The target is a stress-response A/B barrel domain-containing protein: MKKLLLFTLILLSTYTVNAQQEKHKPVLRHVVMFGWKEGTDAAYINKVVTALSDLKHKIPTIKSFEWGTNNSPENLNNGLTHCFILTFSSESDRDAYLIHPDHKAFVALLNPAPEKVTVFDYWANK

The starting design is a 77-residue helical minibinder: SYEEFAEEMKKVVKGMSKDDLKTAIKILFKEVGMEAKPEDFRGMNYDSLGGAVISIYASMTEEQREKAAQKIEKALQ

Predicted starting complex, target first:
Amino acid sequence: MKKLLLFTLILLSTYTVNAQQEKHKPVLRHVVMFGWKEGTDAAYINKVVTALSDLKHKIPTIKSFEWGTNNSPENLNNGLTHCFILTFSSESDRDAYLIHPDHKAFVALLNPAPEKVTVFDYWANK
Amino acid sequence: SYEEFAEEMKKVVKGMSKDDLKTAIKILFKEVGMEAKPEDFRGMNYDSLGGAVISIYASMTEEQREKAAQKIEKALQ
């Protein structure tokens, strides 16, 4: 049993893993919005955006990634300026993302932290 | 593809206890130069822990995977 476990893990250690999108299953959206303290360095903000965007290439459970900045004219964004939407196939895939070492490294990059953080997760209605 | 890799890894993970999965995750973190903290496991059920093992292992280099696999096997003896 345990020797079979090691053998299987070693065989899988040489497996080439490529990211692949699946379009036919229900999806979970992980929506993150940031607002920044006035005067926050634009270069720092861009570094955060780039680092979060790069996770798509590091964490295989991320099925898709998009982001943008608020352009709504209604002034109802409550100081939130940046929105990021990550797509997962399941709650367990989202949870695996949250604990992933590369996600943890990204969180450590948030120094100073965004002034405002809003997170909203939902199953996409179909 | 990741899906094929994940499917094979689920067979391995299914034979591991929740405590075994946490031990594996701690080893995987150390292999990439990080430390898993107790709060990192908060709210994680069996499926989430299994998914974490699979996704972290998949994101590693071949060399990291080999080293981690040997350490995990040793720890779970």

The starting model touches two parts of the target. Binder helices 2 and 3 and the loop between them cover a helical patch that includes target Asp95, Ala96, Ile99, Pro101 and Lys104, along with loop residues Pro60 and His100. Helices 1 and 4 lie mostly along the target's hydrophobic N-terminal stretch.

All structures and binding effects here are computed estimates, and only experiments could confirm them. Each candidate makes one or two swaps in the parent, meaning the best design so far, and is compared with it.

## Candidate 1: E3Y and I56Q

With E3Y and I56Q, the design underperforms the parent in silico. Binder Glu3 in helix 1 forms a salt bridge with target Lys63, though it sits near the like-charged Glu22. Tyrosine gives up that bridge and rests on target Gln20. In helix 3, Gln56 meets target His100 and Pro101 as isoleucine does, but puts a polar amide against the proline ring. Either change could be costly, and the pose shifts too. Neither swap is kept.

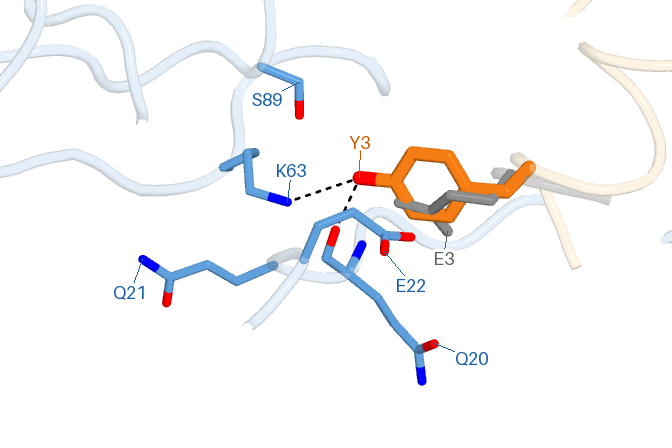
E3Y is shown near target Gln20, Glu22 and Lys63, with the old side chain gray, the new one orange and target residues blue. Dashes in these pictures mark polar contacts in a single prediction; the text counts only contacts that most of the models share.

## Candidate 2: E8L and A69V

E8L with A69V comes out about level with the parent in silico. Binder Glu8 in helix 1 leans on target Leu12, and Ala69 in helix 4 on target Leu9. Neither replacement holds a steady contact, despite being more hydrophobic, which suggests the original contacts contribute little. The parent stays.

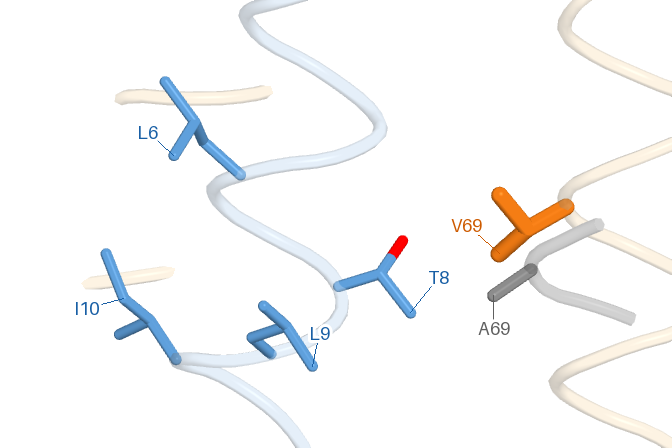
A69V is shown with target Leu6, Thr8, Leu9 and Ile10.

## Candidate 3: Q70E

Q70E makes no appreciable difference in silico and is dropped. Binder Gln70 in helix 4 has no consistent partner, and glutamate only grazes target Leu6. The added charge probably sits too far out to matter.

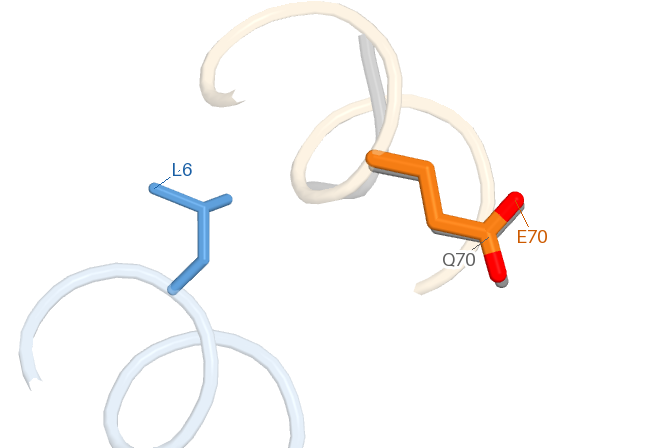
Q70E is shown beside target Leu6.

## Candidate 4: Y46H and R65Q

Y46H and R65Q together outperform the parent in silico, and both carry forward. Position 46 in helix 3 makes no lasting target contact either way. Binder Arg65 in helix 4 hydrogen-bonds to the backbone of target Ser13 and Tyr15, whereas glutamine just brushes target Leu11.

The pose shifts: binder Met9 and Val12 pick up target Ile10, while binder Phe5 and Met9 leave target Leu12. The new arrangement may fit better, but the contacts don't clearly explain the gain or say which swap produces it.

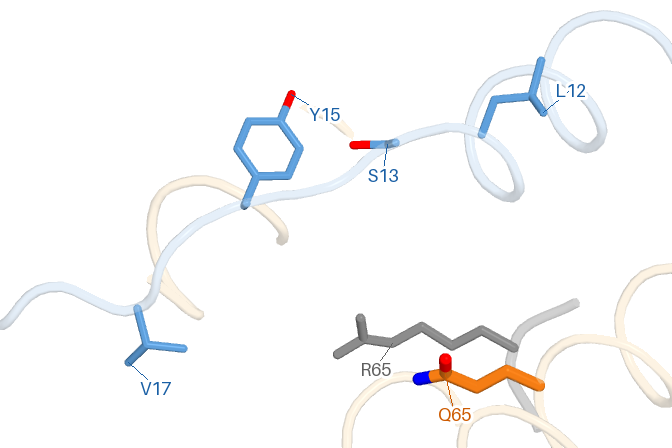
R65Q is shown with target Leu12, Ser13, Tyr15 and Val17.

## Candidate 5: Y57L and S59Q

The pair Y57L and S59Q underperforms by a wide margin in silico. Both sit in helix 3. Binder Tyr57 only skims target Ile10 and Leu11, while leucine settles against Phe7 and Leu11. Binder Ser59 hydrogen-bonds to target His100, but glutamine lies against Lys58 and Pro60 instead. Binder Val12, Met16 and Asp20 also lose contacts with the target's N-terminal stretch. These losses or the missing hydrogen bond could account for the drop, and both swaps are discarded.

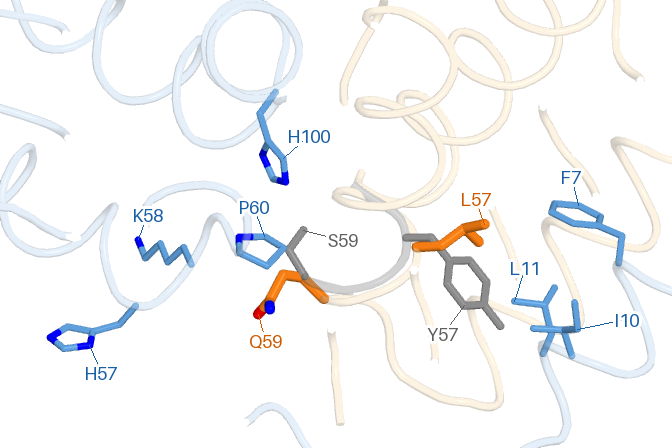
S59Q and Y57L are shown with target Phe7, Leu11, Lys58, Pro60 and His100.

## Candidate 6: S55L and M60L

Combining S55L and M60L gives a design that outperforms in silico and becomes the parent. Binder Ser55 in helix 3 touches only target Pro60, while leucine reaches Ile59, Pro60, Ala96 and His100. Its branched, nonpolar side chain appears to fill the space between the target's loop and helical patch. Binder loop position 60 stays off the interface, and a salt bridge from binder Asp20 to target Lys3 is lost. Leu55 is the likelier source of the gain, though it isn't tested alone.

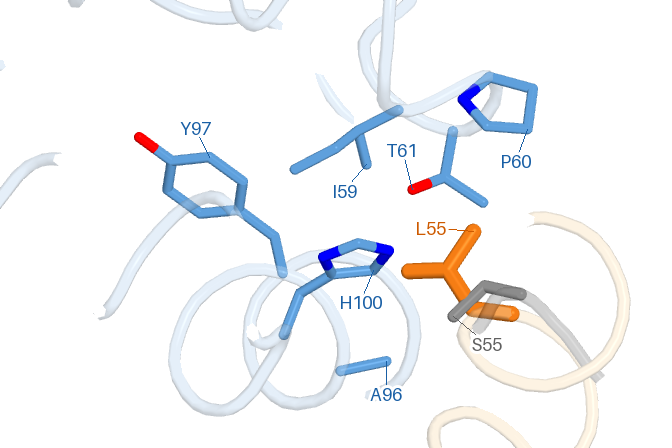
S55L is shown among target Ile59, Pro60, Ala96 and His100.

## Candidate 7: E73I

On its own, E73I sharply underperforms in silico. Binder Glu73 in helix 4 makes glancing contact with target Leu4 and Leu5, and isoleucine packs against Leu6. That looks like a reasonable hydrophobic match, so the contacts don't explain the drop. Perhaps this peripheral position needs a side chain that is comfortable in water. Glu73 stays.

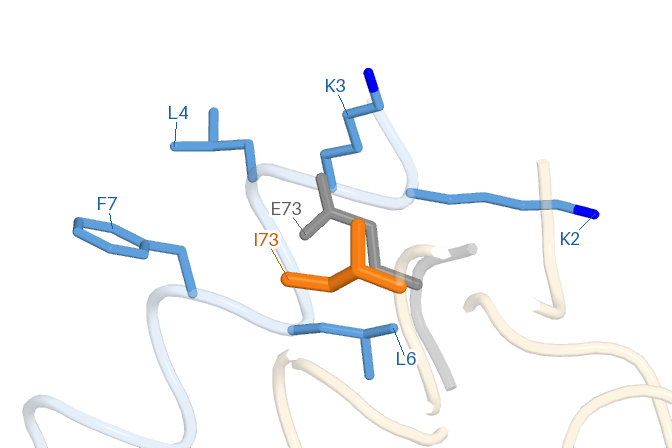
E73I is shown near target Lys3, Leu4, Leu6 and Phe7.

## Candidate 8: E73N

E73N roughly ties the parent in silico and isn't adopted. In place of glutamate's light contacts, asparagine rests on target Leu4 and hydrogen-bonds to Thr8. Read alongside isoleucine, this suggests that polarity matters more than negative charge at binder position 73.

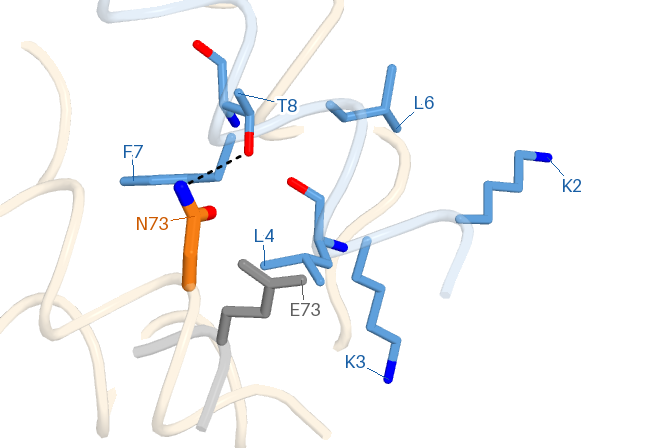
E73N is shown near target Leu4, Leu6, Phe7 and Thr8.

## Candidate 9: L55M and Q70R

L55M plus Q70R underperforms severely in silico, leaving the parent in place. Beforehand, binder Leu55 sits among target Ile59, Pro60, Ala96 and His100, and binder Gln70 has no steady partner. Afterward, the binder can't be placed reliably, so there are no new contacts to read. Flexible methionine may fill the space less well than leucine, but the arginine could also be responsible.

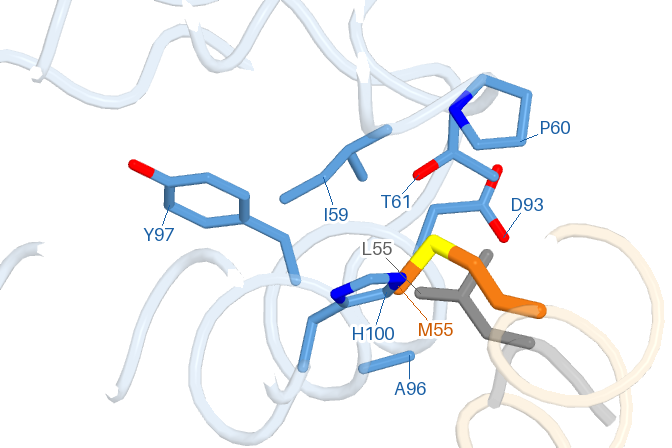
L55M is shown with target Ile59, Pro60, Ala96 and His100.

## Candidate 10: F29L

The single swap F29L outperforms the parent in silico and is kept. Binder Phe29 in helix 2 contacts target Ile99, Pro101 and Lys104, and leucine retains the first two. Elsewhere, binder Ser48 gains target Ser92, while binder Met44 and Ile56 lose target Ile99 and His100, respectively. The credit belongs to this swap, plausibly because a smaller hydrophobic side chain lets the helices seat more comfortably on the patch.

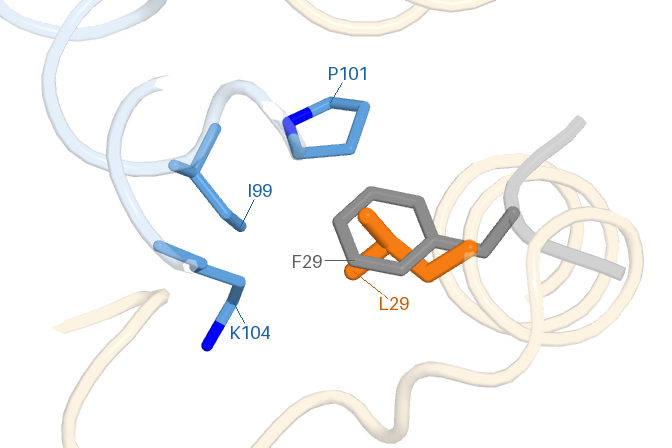
F29L is shown against target Ile99, Pro101 and Lys104.

## Candidate 11: L29F and L55S

Restoring two starting residues with L29F and L55S makes the design underperform heavily in silico. Binder Phe29 regains target Lys104, but Ser55 keeps only target Pro60, giving up Ile59, Ala96 and His100. Extra contacts elsewhere, including binder Met44 on target Ile99, don't compensate. The result agrees with candidates 6 and 10, and both leucines remain.

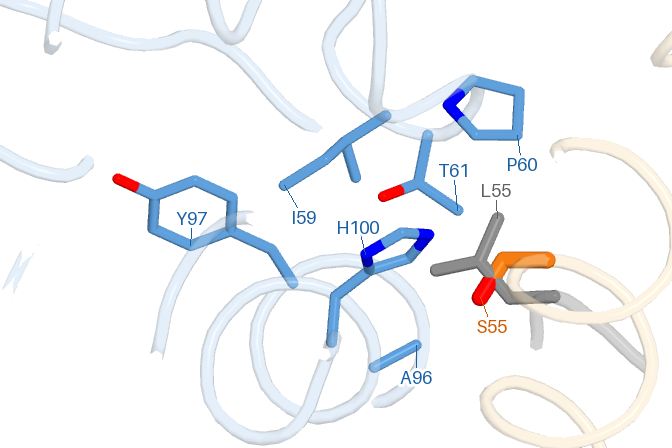
L55S is shown among target Ile59, Pro60, Ala96 and His100.

## Candidate 12: G51Q and L55S

G51Q paired with L55S underperforms in silico and is set aside. Binder Gly51 in helix 3 hardly reaches target Ala96, whereas glutamine spreads across Thr61, Ser92, Asp93 and Ala96. Binder Ser55 again touches only target Pro60, and binder Tyr2 loses target Thr61. A polar side chain one helical turn away seems unable to stand in for leucine's hydrophobic packing.

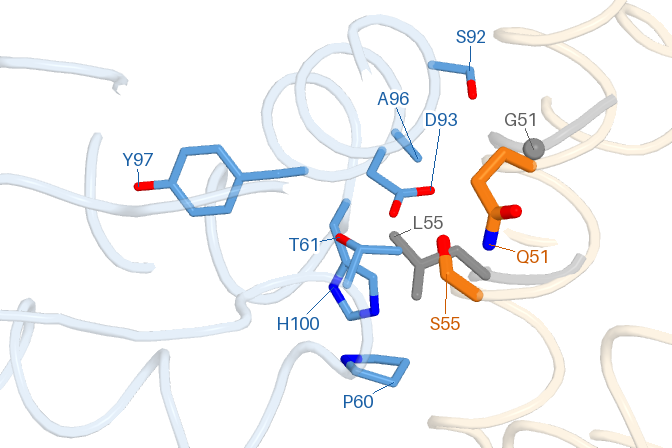
L55S and G51Q are shown with target Pro60, Thr61, Ser92, Asp93 and Ala96.

## Candidate 13: V13T

V13T leaves performance in silico essentially unchanged. Neither valine nor the similarly shaped threonine engages the target from this helix 1 position. Binder Glu4 loses its contact with target Tyr15 at no evident cost, and the parent is retained.

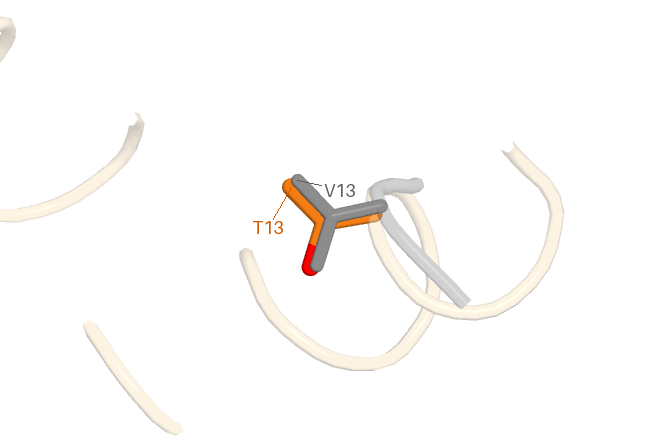
V13T is shown with no target residue close enough to draw.

## Candidate 14: E4Y and L29F

A design carrying E4Y and L29F underperforms in silico, so neither is kept. In helix 1, binder Glu4 lies on target Tyr15, while tyrosine meets Val17. Binder Phe29 again reaches target Lys104, and binder Ser48 loses target Ser92, although a hydrogen bond from binder Ser59 to target His100 returns. Undoing F29L could be enough to explain the result, leaving the tyrosine's own effect unknown.

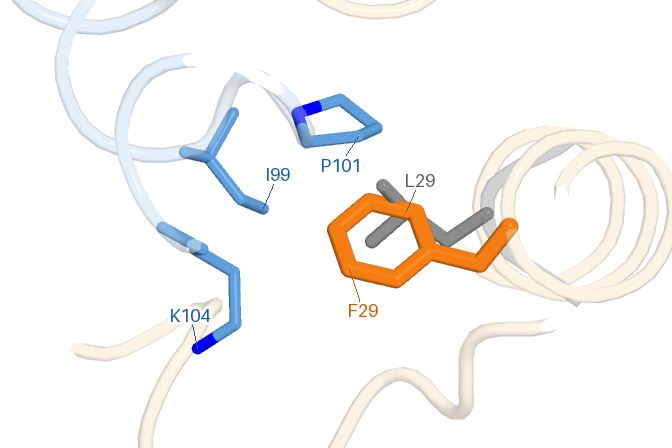
L29F is shown against target Ile99, Pro101 and Lys104.

## Candidate 15: G51A and S59K

With G51A and S59K, the candidate outperforms in silico and takes over as parent. Where binder Gly51 grazes target Ala96, alanine sets its methyl group against Ser92, and it also generally favors a helix more than glycine does. Binder Ser59 only brushes target His100 and Pro101 by this point. Lysine extends along target His100 and Asp102 and forms a salt bridge with the aspartate. Both changes make chemical sense, and their contributions can't be separated.

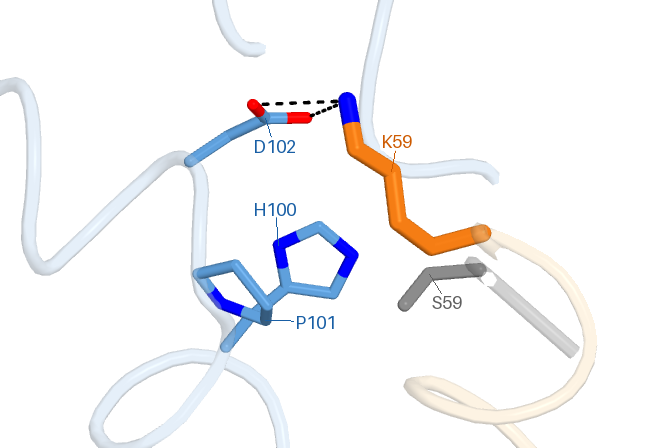
S59K is shown with target His100, Pro101 and Asp102.

## Candidate 16: A51I and E73W

A51I and E73W together underperform drastically in silico, and the parent stands. Binder position 51 trades target Ser92 for Ala96. Binder Glu73 has no stable contact in this parent, while tryptophan leans on target Lys3. Isoleucine may crowd helix 3 against the target, but the E73I result makes a hydrophobic residue at 73 just as suspect.

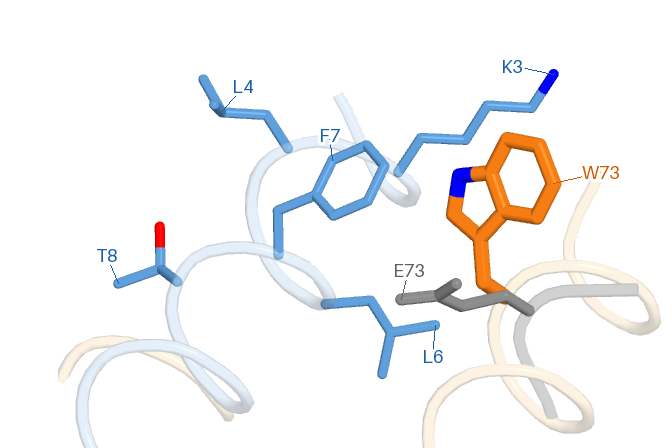
E73W is shown near target Lys3, Leu4, Leu6 and Phe7.

## What this target wants

Candidate 15 is the best design overall, and it far outperforms the start in silico. It carries F29L, Y46H, G51A, S55L, S59K, M60L and R65Q, and its interface is predicted with confidence.

Its sequence is: SYEEFAEEMKKVVKGMSKDDLKTAIKILLKEVGMEAKPEDFRGMNHDSLGAAVILIYAKLTEEQQEKAAQKIEKALQ

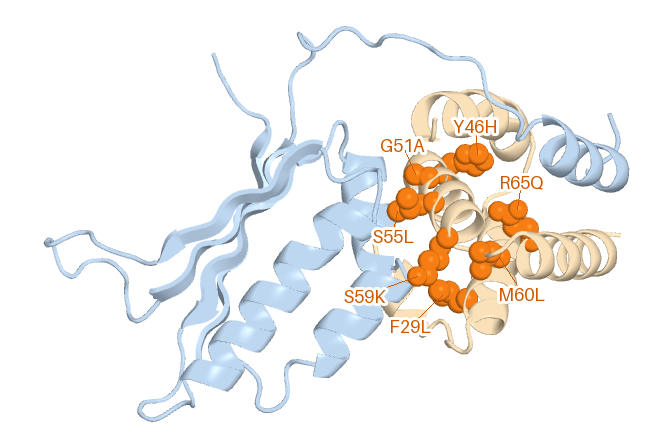
The whole final complex is shown with the target pale blue, the binder pale orange and side chains that differ from the start as orange spheres.

The predictions favor an interface centered on the target's Ser92 to Ala105 patch and the neighboring Pro60 loop, with most early N-terminal contacts gone. Binder helix 3 supplies the core: leucine at 55 between target Ile59, Pro60, Ala96 and His100, small alanines at 51 and 52 against target Ser92 and Ala96, and a long, positive lysine at 59 for target Asp102. The preferences at 51, 55 and 59 are inferred from paired swaps.

Around that core, the modelled binder covers target Pro101 with hydrophobic Leu29, Val32, Met34 and Ile56, and target Ile99 with Phe41. Binder Tyr2 rests on target Pro60 and Thr61. Polar partners complete the edge, with binder Ser48 hydrogen-bonding to target Asp95, and acidic Asp40 and Glu3 pairing with target Lys104 and Lys63.

The predictions argue against phenylalanine at binder position 29 and isoleucine at 73, where a polar residue is the safer choice. More tentatively, they disfavor serine or methionine at 55, bulky residues at 51, and glutamine at 56 or 59.